The target is the NreA protein from Alphaproteobacteria.

Target sequence: MSEHRHETHPAIVKRLNRAGGHLRSIVEMIENERPCAEIAQQLHAVEKAIASAKKTLINDHISHCLTHSDEPDGIVTAVEAFRNISKYL

Starting minibinder sequence: SKEETAKTTKDTVITASNTIITAAKQVEDKKAQATIIEFATNIIDKAIEVANDPSLSEDEKRDDLLNILTIANLLREILRKVLAQQRAANQ

Computed backbone of the complex, before any changes:
Amino acid sequence: MSEHRHETHPAIVKRLNRAGGHLRSIVEMIENERPCAEIAQQLHAVEKAIASAKKTLINDHISHCLTHSDEPDGIVTAVEAFRNISKYL
Amino acid sequence: SKEETAKTTKDTVITASNTIITAAKQVEDKKAQATIIEFATNIIDKAIEVANDPSLSEDEKRDDLLNILTIANLLREILRKVLAQQRAANQ
């Protein structure tokens, strides 16, 4: 019924790619035996970046479903989108 | 202070979500009702989790809670549309 477009997907992909590069640097820090506290601080930053990107994706998806809720079965589709995604908050 | 700002945002999320839960009881479609109430409950749980996370700064807590508040507002709009459709069907 609804085909979902995520116009913010390029920005989300860029943020996730940056987090991936950061994670790769953390692997190198571990291999070079950097202090644990420094490694943990960097891992924490990556966790926050991923969580932020996830929340943006969820907001964008729900907002897009709400924008299309006036179409036939649009309200049912929006309610189902909420059910499918609520456990990933 | 920054703690009060994050606390205020958390309280707003919880208040909005509880209002949604109360209003959702008017939804006659029990599957839709359960979905909306479950989501609002998950929003409350997440807001509390974020507010209590010792690894987050107060600015991080506030930003996360504002994102969660946006989700709560979207859920409220869905509920309004569900209830409007229900009223139209009952006329």

All structures and outcomes here are computed predictions, and none has been tested experimentally.

Round one put proline in place of the binder's Ser55 and lysine in place of Asp64. By the model's reckoning, this variant was a far weaker binder than the starting design. Ser55, in a loop, had made a backbone hydrogen bond to target His44, while Asp64, on helix 3, had rested against target Lys55. No reliable binding arrangement emerged, so repulsion between the lysines is only a plausible explanation.

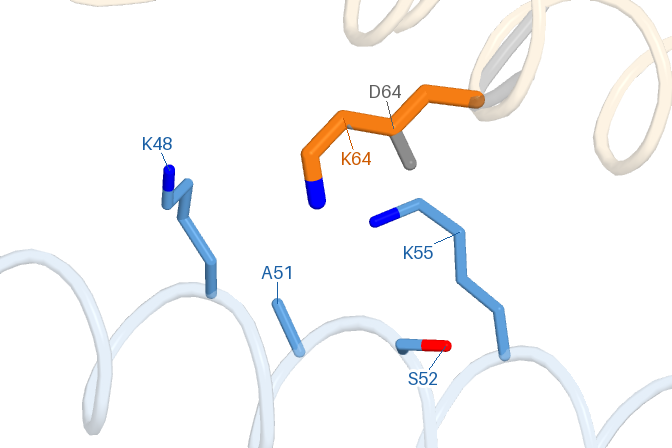
Lysine in place of Asp64, overlaid on the earlier pose near target Lys48 and Lys55, with the old side chain gray, the new one orange and target residues blue. The close-ups each come from a single predicted structure, whose polar contacts are dashed; the description keeps to bonds found in a majority of the models.

Round two tried tyrosine in place of Asp64 and phenylalanine in place of Glu77, both on helix 3. Predicted binding went down relative to the starting design. The original acids had touched target Lys55 and Leu66, respectively. The variant could not be placed with confidence, leaving no new contacts to explain the decline.

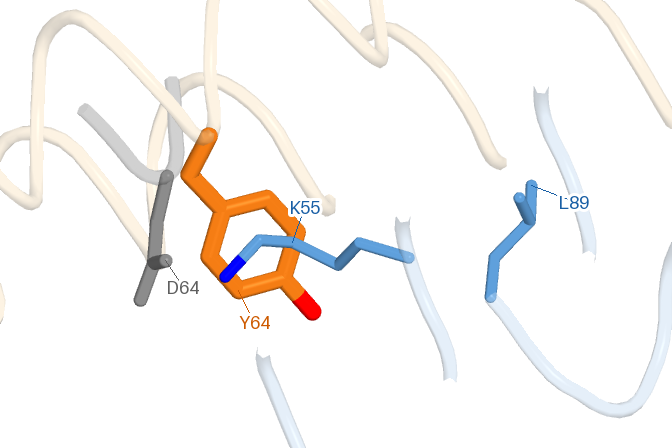
Tyrosine in place of Asp64, with target Lys55 and Leu89.

In round three, isoleucine in place of Phe39 and phenylalanine in place of Asn67 yielded a much tighter predicted binder. On helix 2, Phe39 had met target Ile62, Phe82, Ser86 and Leu89, whereas isoleucine met Phe82 and Arg83. On helix 3, Phe67 kept the contact with target Lys55 and added Ile58 and Leu89, nonpolar partners that suit an aromatic ring. The binder's Ile71 and Leu74 also reached target Phe82. Better hydrophobic packing probably helped, though neither substitution can take sole credit. This variant became the current lead.

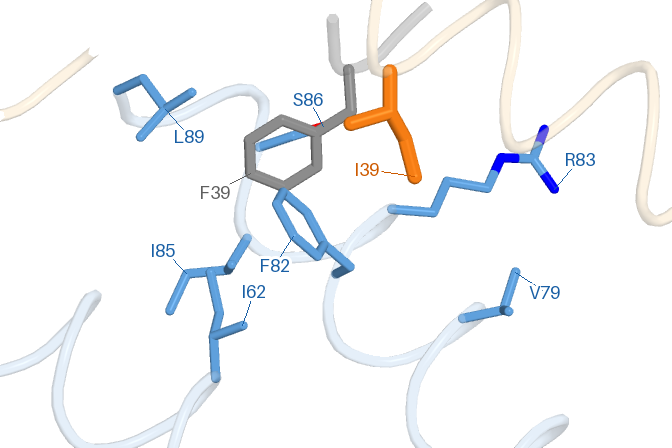
Isoleucine in place of Phe39, with target Ile62, Phe82, Arg83, Ser86 and Leu89.

Round four placed aspartate at Glu60 and serine at Lys81, both on helix 3. The model judged this a weaker binder than the current lead. Asp60 traded a hydrogen bond with target His44 for a salt bridge to target Lys48, while the binder's Asp64 lost its own bridge to that lysine. Ser81 still touched target Ile75 but lacked lysine's hydrogen bonds to target Ser69 and the Leu66 backbone, presumably for want of reach.

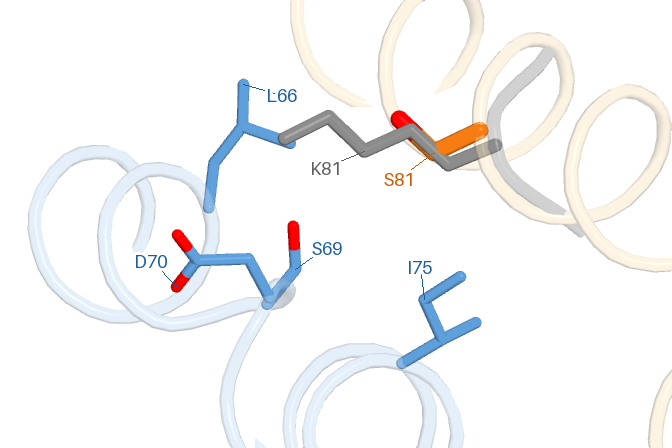
Serine in place of Lys81, with target Leu66, Ser69, Asp70 and Ile75.

Round five brought isoleucine in place of Leu56 and arginine in place of Leu75. Computed binding fell sharply. Leu56, in the loop, had only grazed target Lys48, while Leu75, on helix 3, had leaned on target Phe82. A charge may be unwelcome in that nonpolar setting, but the modelled complex was too uncertain to say.

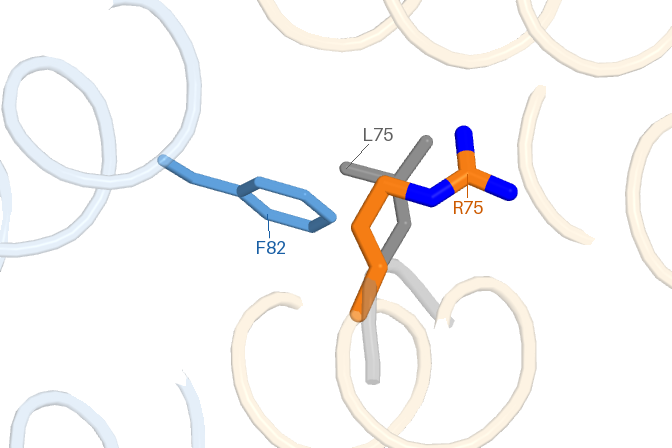
Arginine in place of Leu75, with target Phe82.

In round six, asparagine in place of Leu75 and leucine in place of Ile78 gave a binder predicted to match the current lead. Asn75 stayed against target Phe82. One helical turn along, Leu78 kept isoleucine's contacts with target Leu66, Ala78 and Phe82 and added Val79. Both substitutions may have been neutral, or their effects may have cancelled. The pair was not kept.

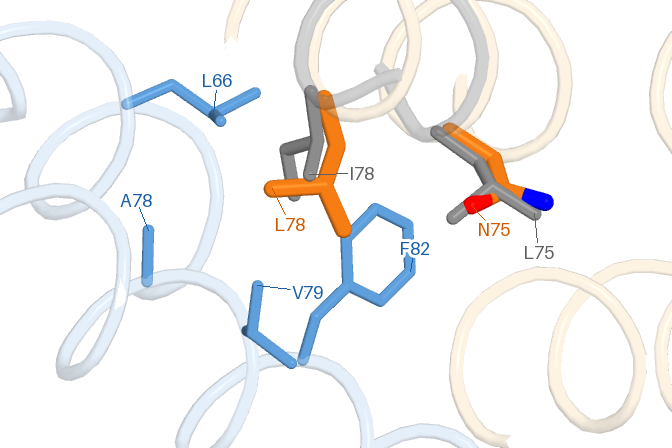
Leucine in place of Ile78 and asparagine in place of Leu75, with target Leu66, Ala78, Val79 and Phe82.

Round seven put aspartate in place of Glu38, on helix 2, and valine in place of Glu60. By the model's estimate, the variant bound more weakly than the current lead. Glu38 had brushed target Arg83, and Glu60 had engaged target His44 and Lys48. Neither replacement held a steady contact, and the salt bridge from binder Asp64 to target Lys48 disappeared. The thinner polar network may account for the loss.

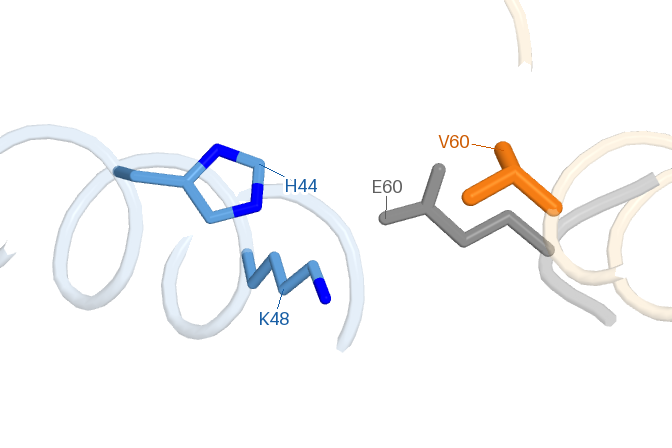
Valine in place of Glu60, with target His44 and Lys48.

Round eight tested leucine in place of Phe67 and tyrosine in place of Ile71, neighbours on helix 3. Predicted binding dropped. Leu67 retained target Lys55 but lost Ile58 and Leu89. Tyr71 hydrogen-bonded to the target's Lys55 backbone and touched Ile58, Asn59 and Leu89, but gave up isoleucine's contact with Phe82. Binder Leu74 lost that ring too, suggesting that new polar contacts did not repay the disrupted packing.

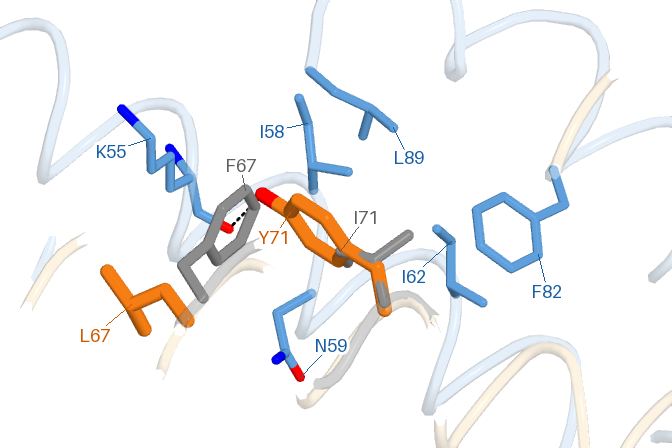
Tyrosine in place of Ile71 and leucine in place of Phe67, with target Lys55, Ile58, Asn59, Phe82 and Leu89.

In round nine, aspartate in place of Phe67, applied alone, yielded a looser binder in the prediction. Aspartate touched target Lys55 but not Ile58 or Leu89. An acid beside a lysine looks attractive on paper, yet this position apparently gained more from covering the nonpolar surface nearby.

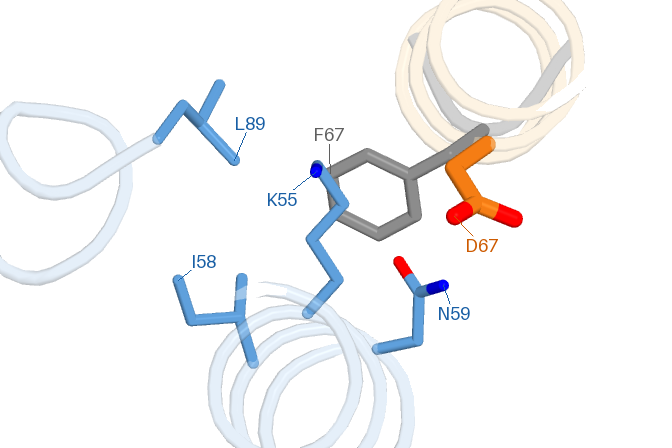
Aspartate in place of Phe67, with target Lys55, Ile58, Asn59 and Leu89.

Round ten put serine in place of Thr35, on helix 2. The model rated this a stronger binder than the current lead. Threonine had sat against target Val79 and Arg83; serine kept Arg83 and hydrogen-bonded to target Glu80. Along the same helix, Glu38 settled against target Arg83, Ile39 reached target Ser86, and Asn42 hydrogen-bonded to that serine. The smaller side chain may have let the helix seat better, and it was carried forward.

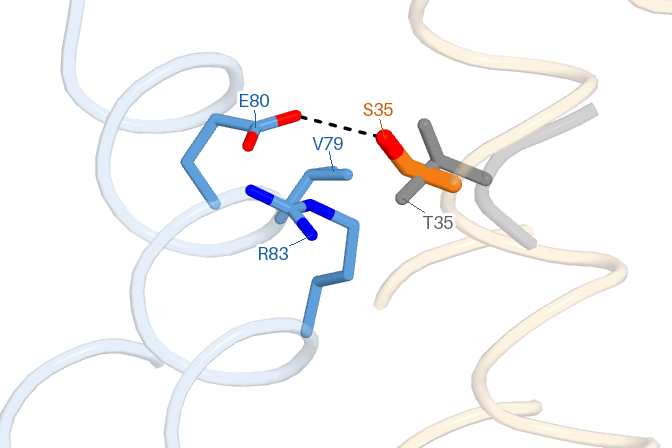
Serine in place of Thr35, with target Val79, Glu80 and Arg83.

Round eleven combined serine in place of Glu60 with tryptophan in place of Phe67. Predicted binding stayed about level. Ser60 lost the hydrogen bond to target His44 and only skimmed Lys48. Trp67 covered target Lys55, Ile58 and Leu89 and added a hydrogen bond to Asn59. A gain at one site may have offset a loss at the other, and neither substitution was kept.

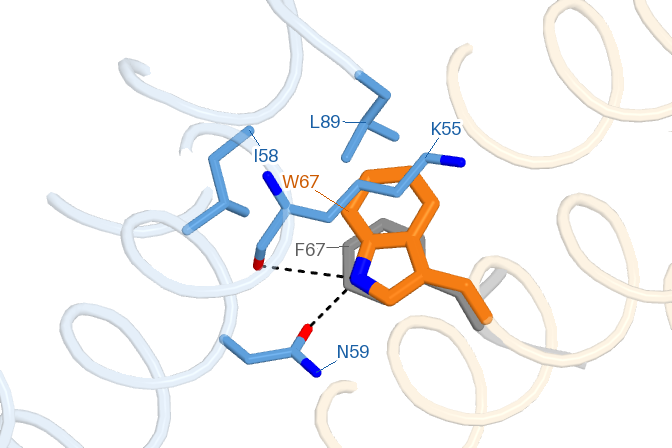
Tryptophan in place of Phe67, with target Lys55, Ile58, Asn59 and Leu89.

In round twelve, alanine in place of Lys31, on helix 2, produced a binder computed to be roughly equivalent to the current lead. Lysine had made only glancing contact with target Glu80, and alanine had no steady partner, so there was probably little to lose. The current lead stood.

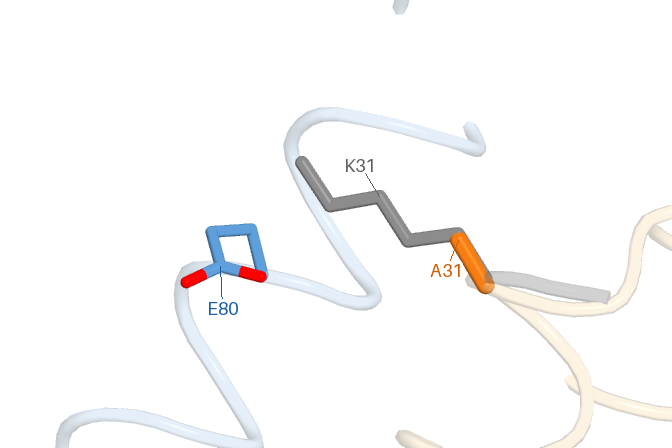
Alanine in place of Lys31, with target Glu80.

Round thirteen put methionine in place of Ile71 and leucine in place of Ile78. By the model's reckoning, this was a stronger binder than the current lead. Met71 kept target Phe82 and Leu89 and added Asn59. Leu78 touched target Leu66 and Val79 as well as Ala78 and Phe82, isoleucine's partners in the current lead. Side chains that do not branch beside the backbone may fit this surface better. Leu78 had brought no net gain in round six, but with a different companion, so the credit cannot be divided. Both were carried forward.

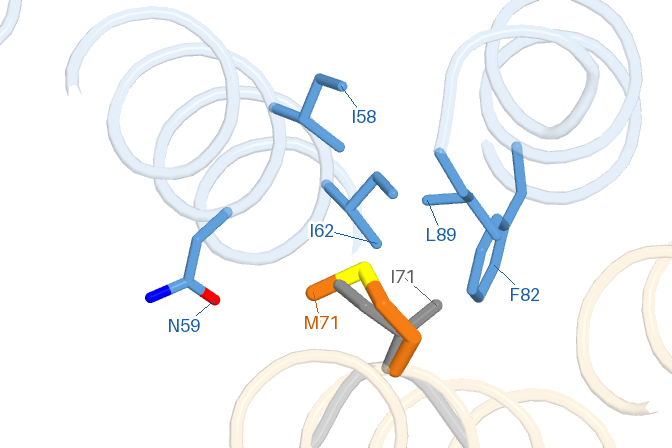
Methionine in place of Ile71, with target Asn59, Phe82 and Leu89.

Round fourteen tried isoleucine in place of Ala32, on helix 2. Modelled binding was essentially unchanged. Alanine had grazed target Val79, and isoleucine merely grazed both Val76 and Val79. The extra bulk apparently buried too little surface to matter, and it was not adopted.

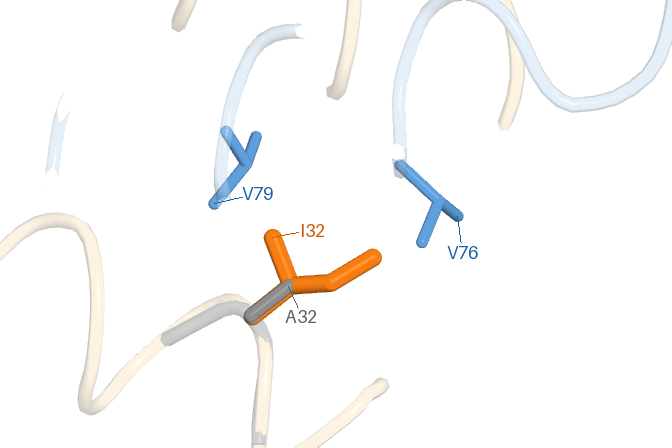
Isoleucine in place of Ala32, with target Val76 and Val79.

In round fifteen, aspartate in place of Phe67 and glutamate in place of Lys81 yielded a far looser predicted binder. Position 67 exchanged its contacts with target Lys55, Ile58 and Leu89 for a backbone hydrogen bond to Asn59. Glu81 kept target Ile75 but lost the hydrogen bond to Ser69, and may have been repelled by target Asp70. The links from binder Glu60 to target His44 and from binder Asp64 to target Lys48 also broke.

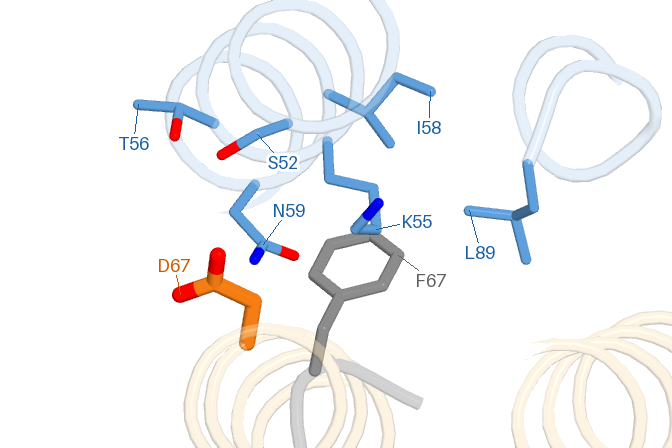
Aspartate in place of Phe67, with target Lys55, Ile58, Asn59 and Leu89.

Round sixteen put leucine in place of Ile68, on helix 3. The model found it about as good a binder as the current lead, which stayed in place. Isoleucine had no consistent target contact and leucine only brushed target Leu89, suggesting a peripheral position. Elsewhere, binder Lys46 lost its hydrogen bond to the target's Leu89 backbone and binder Leu74 lost target Phe82, without evident cost.

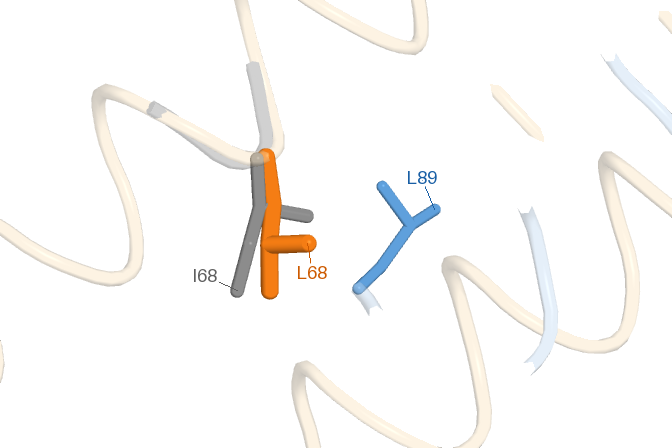
Leucine in place of Ile68, with target Leu89.

The best design overall came from round thirteen. Carrying Ser35, Ile39, Phe67, Met71 and Leu78, it had a confidently modelled interface and was predicted to bind far better than the starting design.

Final sequence: SKEETAKTTKDTVITASNTIITAAKQVEDKKAQASIIEIATNIIDKAIEVANDPSLSEDEKRDDLLFILTMANLLRELLRKVLAQQRAANQ

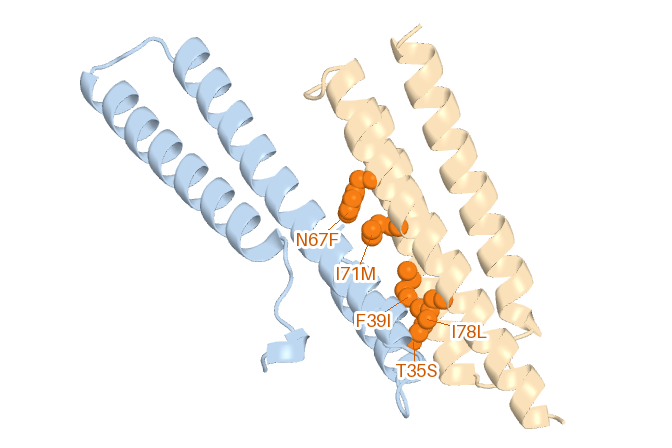
The whole final complex, with the target pale blue, the binder pale orange and side chains that differ from the start as orange spheres.

For this target, the predictions favor a hydrophobic face on helix 3 with polar contacts at both ends. Binder position 67 does best with a large aromatic group covering target Ile58 and Leu89. Met71, Leu74, Leu75 and Leu78, joined by Ile39 from helix 2, form a nonpolar cluster around target Phe82, although position 75 tolerated asparagine alongside Leu78.

Around that core, the predictions favor a small hydrogen-bonding residue at binder position 35 facing target Glu80, acids at 60 and 64 near target His44, Lys48 and Lys55, and lysine at 81 reaching target Ser69. The substitutions tried at 31, 32 and 68 made little difference. The clearest thing to avoid is aspartate at 67. With less certainty, since they were tested in pairs, the predictions also disfavor lysine or tyrosine at 64, tyrosine at 71, arginine at 75, and serine or glutamate at 81.